The target is thioredoxin from scallops (Pectinidae), and the starting design is a helical minibinder of 66 residues.

Target sequence: MKDVYNMEQFETILREAGNKLVVVDFKATWCGPCKAIGPVYKNMAENEEYKNVVFCTVDVDEAPEVAEEYEVEMMPAFMFFKNGKKIKEILGANKDKIKSFIEETM

Starting binder: DRERLRPLLQRLRARSPEFAAAVRAGPRGRRRVRRLARDFWRQGIISDDEMAMVYNNAVALHRLAR

The two are predicted to dock like this:
């Protein structure tokens, strides 16, 4: 699981992912629902079934430029990328919807 | 919720002319509102819950300031 701190790092992750699904968890330490889903997201990232999925996290206070670029306005927000393009956004701590989309697109 | 957000907004606007200006700018000021709120939060001026209220409502705070 990769912690993202700036746009250059994120753009490199997208390029190096190739055709793999990239998932981004936008979070903050003051966001209760973000903290609640955090362990679930980490477990997905550690699951062998998803070894070909690239999992990222962005703390909006540590990487505000990334959050601003993608217009994060409500948290948690999960954004999904394939071939360098955003293909989906899931708002809120909806673990079943997140898991289902990963499995449909990986 | 509006009942908690209005007093918070009034307090921060009174404390910070920069924050008041960012709120008056409407949705265009939302990034500056969030940046200033982060500074307050890091200084302990606002709580986690207060930070969440400001951040999540930054695009609409100007409506509550009218």
């Amino acid at each position: 699981m990769k912690d993202v701190y700036n746009m250059e790092q994120f753009e490199t992750i997208l390029r190096e992912a190739g055709n793999k699904l990239v998932v981004v968890d936008f979070k903050a330490t003051w966001c209760g629902p973000c903290k609640a889903i955090g362990p679930v997201y980490k477990n997905m990232a550690e699951n062998e079934e998803y070894k070909n999925v690239v999992f990222c996290t962005v703390d909006v206070d540590e990487a505000p430029e990334v959050a601003e670029e993608y217009e994060v306005e409500m948290m948690p927000a999960f954004m999904f990328f394939k071939n360098g393009k955003k293909i989906k956004e899931i708002l809120g701590a909806n673990k079943d919807k997140i898991k289902s989309f990963i499995e449909e697109t990986m | 919720d509006r009942e908690r957000l209005r007093p918070l907004l009034q307090r921060l606007r009174a404390r910070s002319p920069e924050f008041a200006a960012a709120v008056r700018a409407g949705p265009r000021g939302r990034r500056r509102v969030r940046r200033l709120a982060r500074d307050f939060w890091r200084q302990g001026i606002i709580s986690d819950d207060e930070m969440a209220m400001v951040y999540n409502n930054a695009v609409a705070l100007h409506r509550l300031a009218r």

Everything here is an in silico prediction, with structures and outcomes alike computed rather than measured.

The binder sits on the target through its third and fourth helices. Helix 3 offers arginines to an acidic stretch: Arg30 forms a salt bridge with the target's Glu73, Arg31 lies against Glu68, Arg34 against Glu73, and Arg38 pairs with Asp61. Arg31, Arg38 and Arg42 also hydrogen-bond to the target's backbone. The binder's Trp41, with Asp48, Met51, Ala52 and Tyr55 from helix 4, gathers around Trp30 in a target loop.

Each variant is compared with the template, the best design up to that point, beginning with this one.

## Tyr55 to proline

With proline in place of the binder's Tyr55, predicted affinity for the target falls sharply. The tyrosine on helix 4 rests against the target's Trp30, Val60 and Met75, whereas the variant finds no reliable binding position. Losing a broad ring from this hydrophobic patch is a likely cause, and proline may also distort the helix.

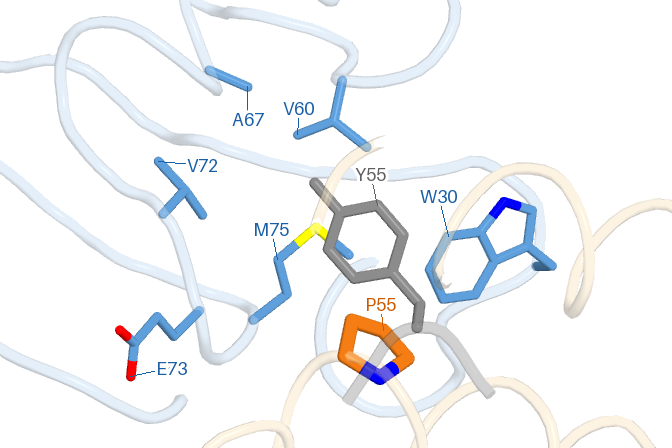
Proline in place of Tyr55 near the target's Trp30, Val60 and Met75, with the old side chain gray, the new one orange and target residues blue. The close-ups each come from a single predicted structure, whose polar contacts are dashed; some don't hold up in repeat predictions, and the text doesn't count them.

## Arg38 to tyrosine

Once tyrosine stands in place of Arg38, the binder is expected to grip more loosely than the template does. This helix 3 arginine has a salt bridge to the target's Asp61 and a hydrogen bond to the backbone of Val60. Tyrosine gives up both to lie against Trp30 and Asp61, and the binder's Arg42 loses its backbone hydrogen bond to Asp61. The rigid ring may fit too poorly to repay those losses.

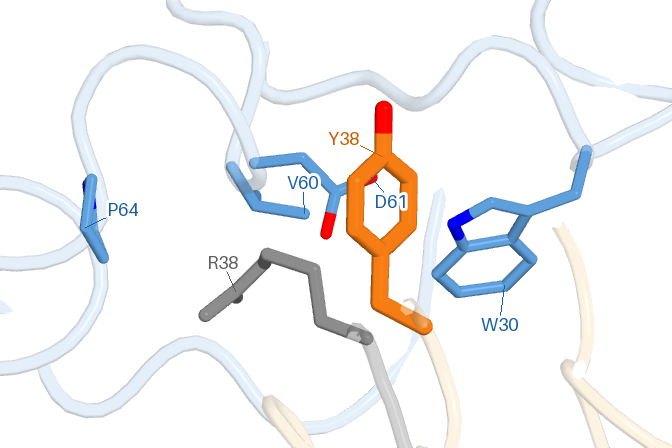
Tyrosine in place of Arg38, with the target's Trp30, Val60 and Asp61.

## Asn56 to glutamine

In terms of predicted binding, glutamine in place of Asn56 is an improvement over the template. The helix 4 asparagine only grazes the target's Glu73, Met74 and Met75, while glutamine, one carbon longer, settles against Met74. Elsewhere, the binder's Arg30 and Arg34 gain salt bridges to the target's Glu68, and Arg42 loses its backbone hydrogen bond. The benefit could come from the extra reach, these shifts, or both. This variant becomes the template.

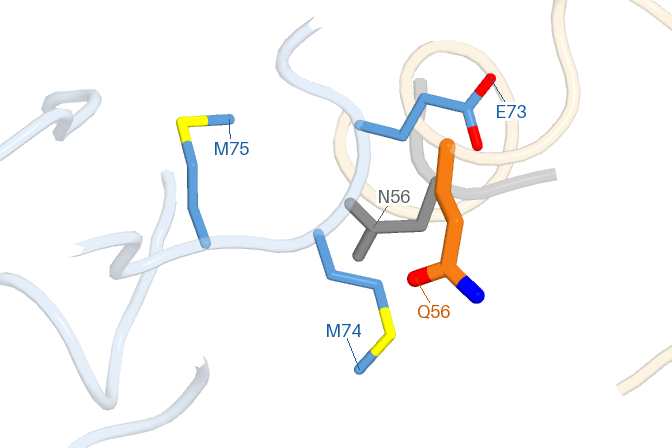
Glutamine in place of Asn56, with the target's Glu73, Met74 and Met75.

## Asp48 to glutamate

With glutamate in place of Asp48, the modelled interaction loses much of its strength. The aspartate sits near the start of helix 4, against the target's Trp30, and the variant cannot be placed with confidence. Since the charge is unchanged, side-chain length or geometry probably matters here.

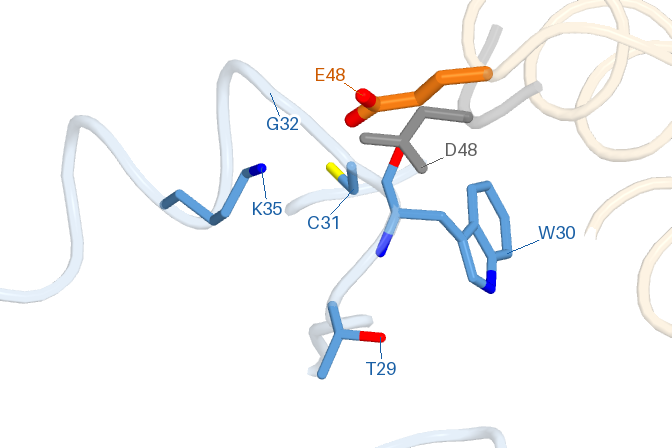
Glutamate in place of Asp48, with the target's Thr29, Trp30 and Cys31.

## Arg34 to proline

The swap is proline in place of Arg34, and the predicted hold becomes far looser. The arginine's salt bridge to the target's Glu68 disappears, and proline makes no lasting contact. The binder's Arg30 loses its bridge to Glu68 too. Proline both removes a positive charge facing acidic residues and risks bending helix 3, and either could contribute.

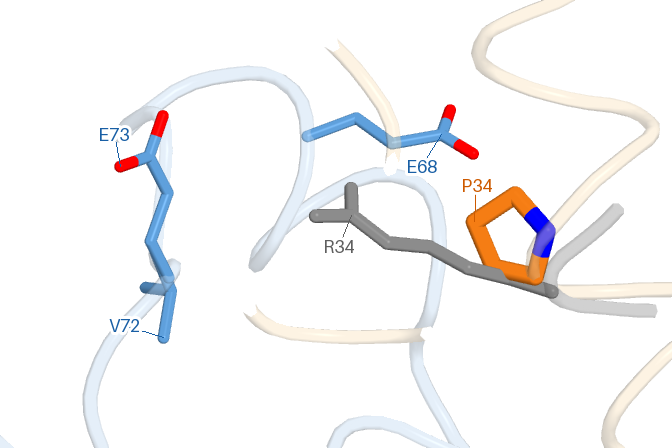
Proline in place of Arg34, with the target's Glu68, Val72 and Glu73.

## Arg38 to leucine

Judged against the template, the variant with leucine in place of Arg38 has a firmer predicted hold. Leucine stays against the target's Asp61 without the salt bridge, and the binder's Arg34 loses its bridge to Glu68. The contacts alone do not explain the gain. A compact, helix-favoring side chain may suit this spot better than arginine or the bulky tyrosine. The template now carries Leu38 and Gln56.

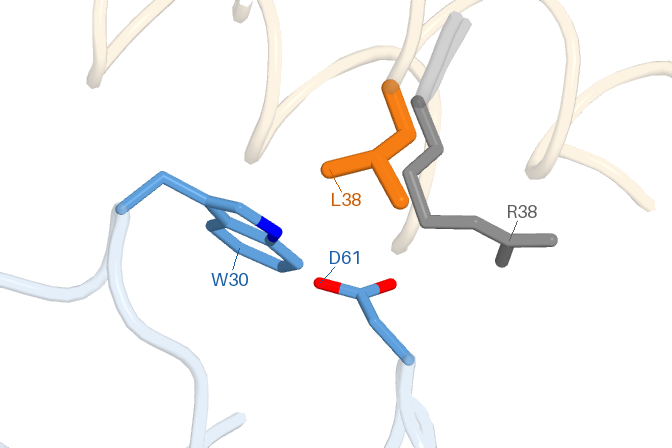
Leucine in place of Arg38, with the target's Trp30 and Asp61.

## Asp48 to tryptophan

With tryptophan in place of Asp48, affinity will probably decrease steeply. Aspartate's contact with the target's Trp30 gives way to a complex with no dependable arrangement. Two indole rings can stack well in principle, but a site that does not tolerate glutamate may have no room for something larger still.

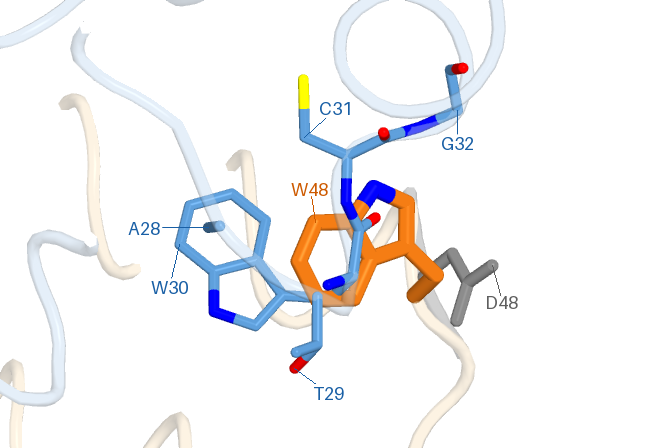
Tryptophan in place of Asp48, overlaid on the earlier design's pose, with the target's Thr29, Trp30 and Cys31.

## Trp41 to glutamine

Once glutamine is in place of Trp41, the binder is predicted to grip about as tightly as the template. The helix 3 tryptophan lies against the target's Thr29 and Trp30, while glutamine just brushes Trp30. That so much contact can go at little cost suggests this ring is peripheral. The template keeps Trp41.

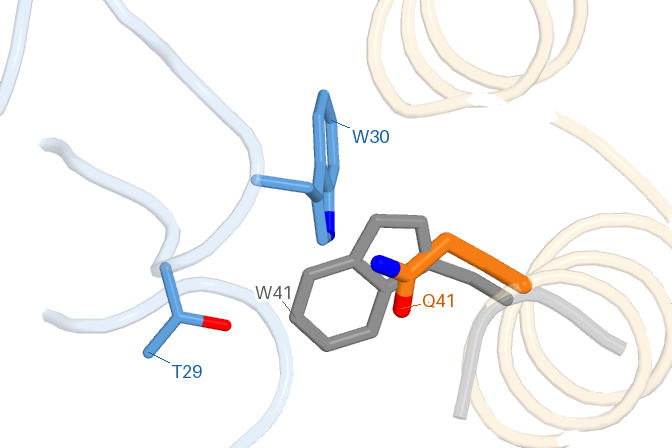
Glutamine in place of Trp41, with the target's Thr29 and Trp30.

## Gln56 to arginine

For computed binding, arginine in place of Gln56 is neither a gain nor a loss. In the current template, glutamine touches the target's Glu73 and Met74. Arginine keeps only Glu73, with no salt bridge, while the binder's Tyr55 picks up a contact with that glutamate. Either long polar side chain seems able to reach this loop, and Gln56 stays.

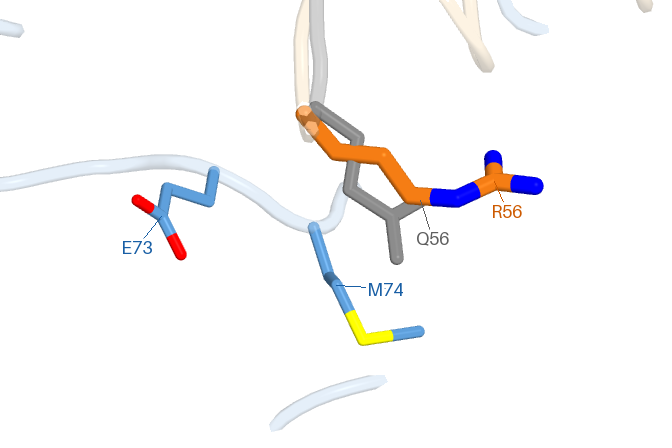
Arginine in place of Gln56, with the target's Glu73 and Met74.

## Tyr55 to arginine

With arginine in place of Tyr55, the predicted interaction weakens greatly. No convincing complex emerges to replace the one in which tyrosine covers the target's Trp30, Val60 and Met75. Arginine is long and comfortable in a helix, so the result suggests that this patch needs the ring's broad, largely nonpolar surface.

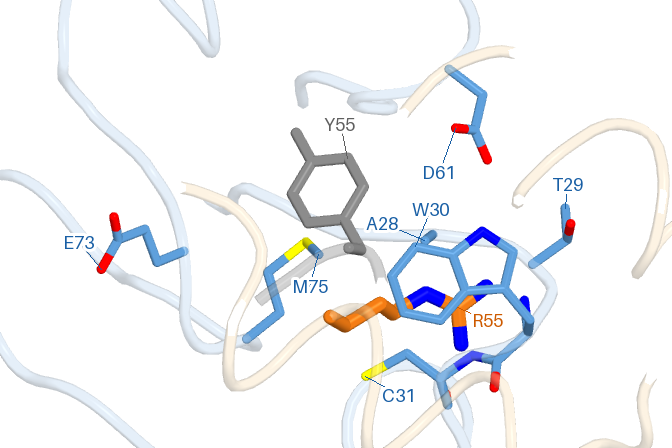
Arginine in place of Tyr55, overlaid on the earlier design's pose, with the target's Trp30, Asp61 and Met75.

## Arg30 to leucine

Here the swap is leucine in place of Arg30, and the modelled hold is neither tighter nor looser. By now this helix 3 arginine only skims the target's Glu68. Leucine has no persistent contact, and the binder's Arg34 gains a hydrogen bond to the backbone of the target's Val72. Position 30 appears to contribute little, and the template is unchanged.

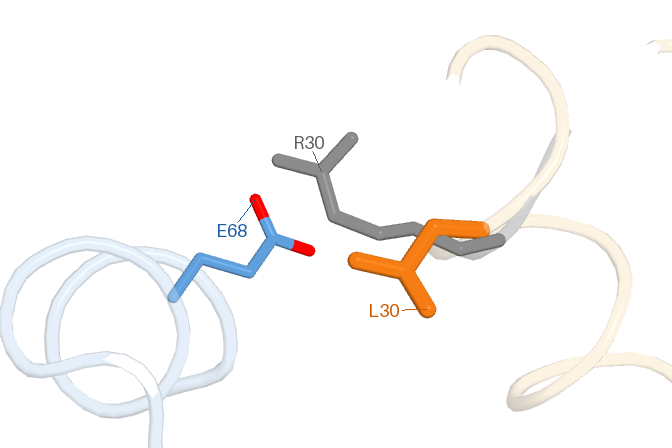
Leucine in place of Arg30, with the target's Glu68.

## Arg34 to glutamate

Set against the template, the variant with glutamate in place of Arg34 has a far looser predicted hold. The arginine now makes only glancing contact with the target's Glu68, Val72 and Glu73, yet the variant has no well-defined position on the target. A negative charge facing two glutamates plausibly turns attraction into repulsion.

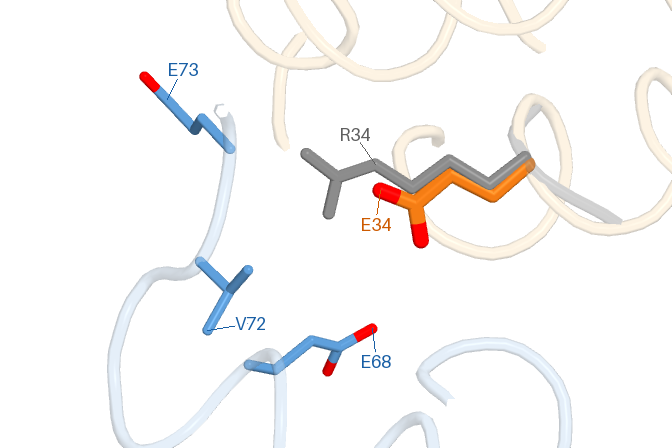
Glutamate in place of Arg34, overlaid on the earlier design's pose, with the target's Glu68, Val72 and Glu73.

## Asp48 to valine

With valine in place of Asp48, expected affinity drops a long way. Where aspartate meets the target's Trp30, valine yields no trustworthy complex. Valine is small, so excess bulk cannot account for every loss at this position. Aspartate's short, polar shape may be needed, perhaps also to steady the first turn of helix 4, though the contacts do not establish this.

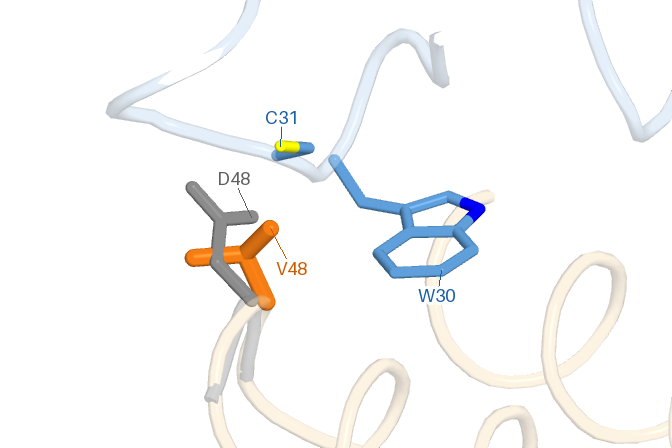
Valine in place of Asp48, overlaid on the earlier design's pose, with the target's Trp30 and Cys31.

## Tyr55 to glutamate

Once glutamate is in place of Tyr55, the binder is predicted to grip far more loosely. The ring that spans the target's Trp30, Val60 and Met75 is gone, and the binder's placement becomes uncertain. Proline and both signs of charge fare badly here, pointing to lost aromatic packing as the shared cause.

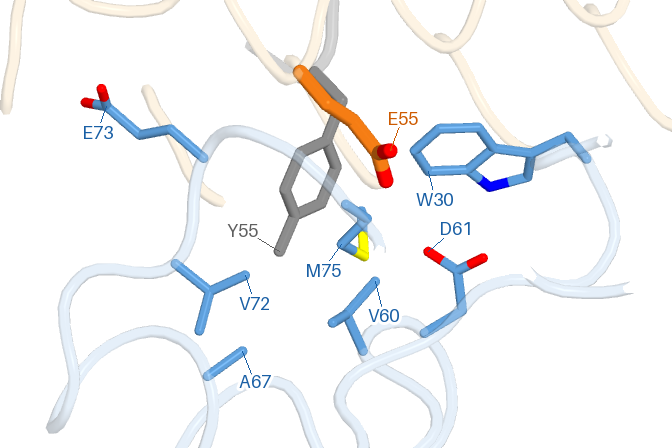
Glutamate in place of Tyr55, overlaid on the earlier design's pose, with the target's Trp30, Val60 and Met75.

## Arg34 to glutamine

In terms of predicted binding, glutamine in place of Arg34 is a large step backward. Arginine's light touch on the target's Glu68, Val72 and Glu73 is replaced by no stable contact. The binder's Arg31 also comes away from Glu68, and Trp41 from the target's Thr29. Glutamine neither repels acids nor breaks helices, so the common loss at position 34 is probably arginine's positive charge and reach.

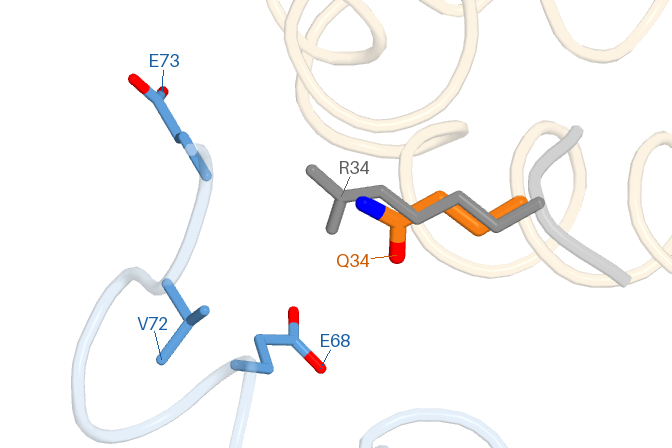
Glutamine in place of Arg34, with the target's Glu68, Val72 and Glu73.

## Arg31 to leucine

With leucine in place of Arg31, the computed interaction keeps roughly the template's strength. This helix 3 arginine both leans on the target's Glu68 and forms a salt bridge with it, and leucine preserves only the packing. The bridge seems to add little, as is common for charge pairs exposed to water. Arg31 remains in the template.

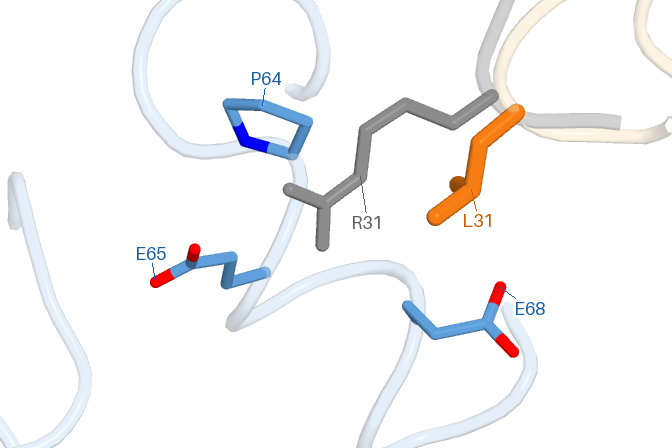
Leucine in place of Arg31, with the target's Pro64, Glu65 and Glu68.

## Met51 to phenylalanine

This swap puts phenylalanine in place of Met51, and the expected hold is much looser. The helix 4 methionine nestles against the target's Trp30, but the variant does not settle into a credible complex. A rigid ring may be unable to follow the contour that a slender, flexible chain does.

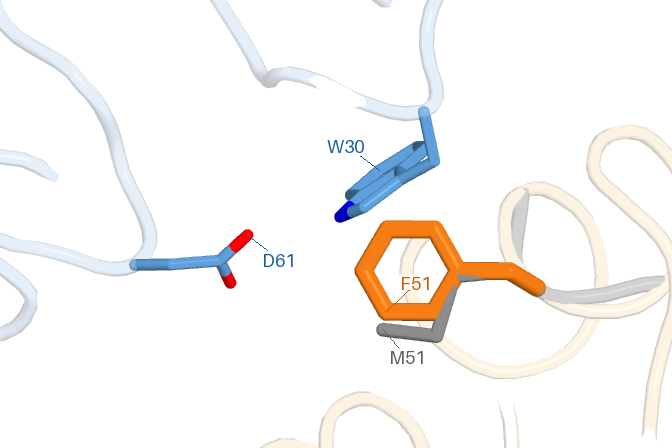
Phenylalanine in place of Met51, overlaid on the earlier design's pose, with the target's Trp30 and Asp61.

## Val59 to methionine

Compared with the template, the variant with methionine in place of Val59 has a predicted hold that is neither firmer nor looser. Both side chains, in a binder loop, make only faint contact with the target's Glu73. The added length apparently finds nothing more to rest on, and Val59 is retained.

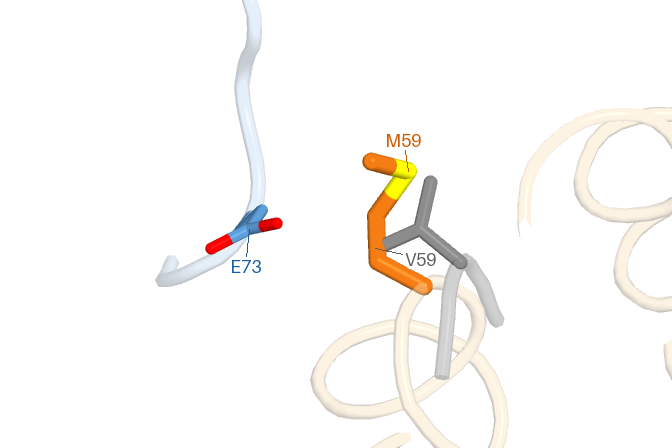
Methionine in place of Val59, with the target's Glu73.

## Met51 to leucine

With leucine in place of Met51, affinity is predicted to decrease markedly. Methionine lies against the target's Trp30, while the leucine variant has no secure placement. Leucine is similar in size and also hydrophobic, so together with phenylalanine it suggests a need for methionine's unbranched shape, or perhaps its sulfur beside the aromatic ring.

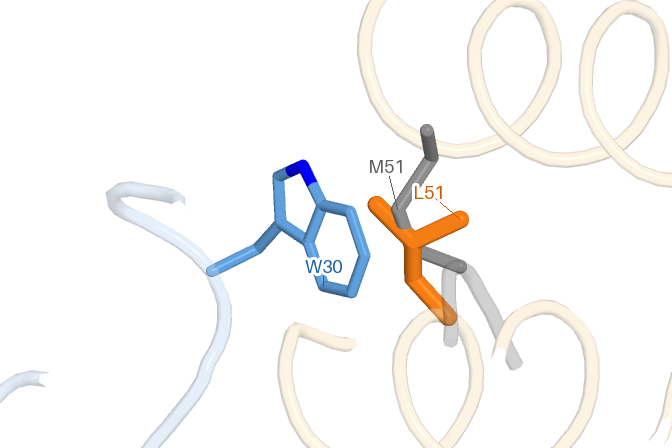
Leucine in place of Met51, with the target's Trp30.

## The resulting design

The best design overall carries glutamine in place of Asn56 and leucine in place of Arg38. It is predicted to bind far better than the starting design, with a confidently modelled interface.

Final binder: DRERLRPLLQRLRARSPEFAAAVRAGPRGRRRVRRLALDFWRQGIISDDEMAMVYQNAVALHRLAR

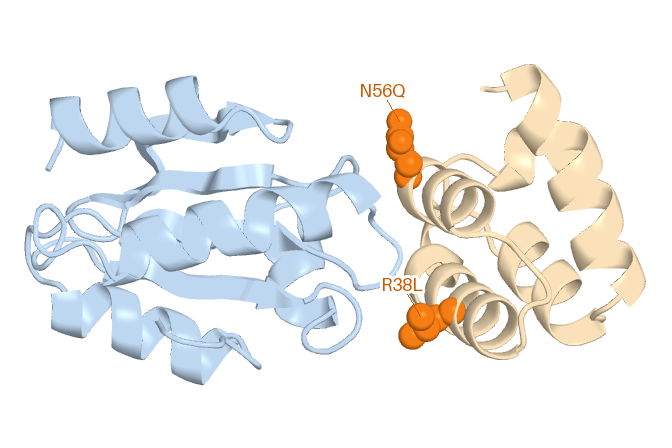
The whole final complex, with the target pale blue, the binder pale orange and the side chains that differ from the start as orange spheres.

## What this target wants

The predictions favor a closely fitted helix 4 around the target's Trp30: a short aspartate at binder position 48, a flexible methionine at 51, and a tyrosine at 55 that also covers the target's Val60 and Met75. Ala52 shares this surface but is untested.

Around that core, they favor arginine at binder position 34, facing the target's Glu68 and Glu73, even when its direct contacts look slight. Position 38 does best with a compact leucine against the target's Asp61, and position 56 with a long polar side chain, glutamine or arginine, reaching the target's loop at Glu73 and Met74. Binder positions 30, 31, 41 and 59 each tolerate the one swap tried.

The predictions argue against proline or charged residues at 55, a neutral or acidic residue at 34, and tyrosine at 38. They also disfavor seemingly conservative swaps beside the target's Trp30, where glutamate at 48 and leucine at 51 are both very costly.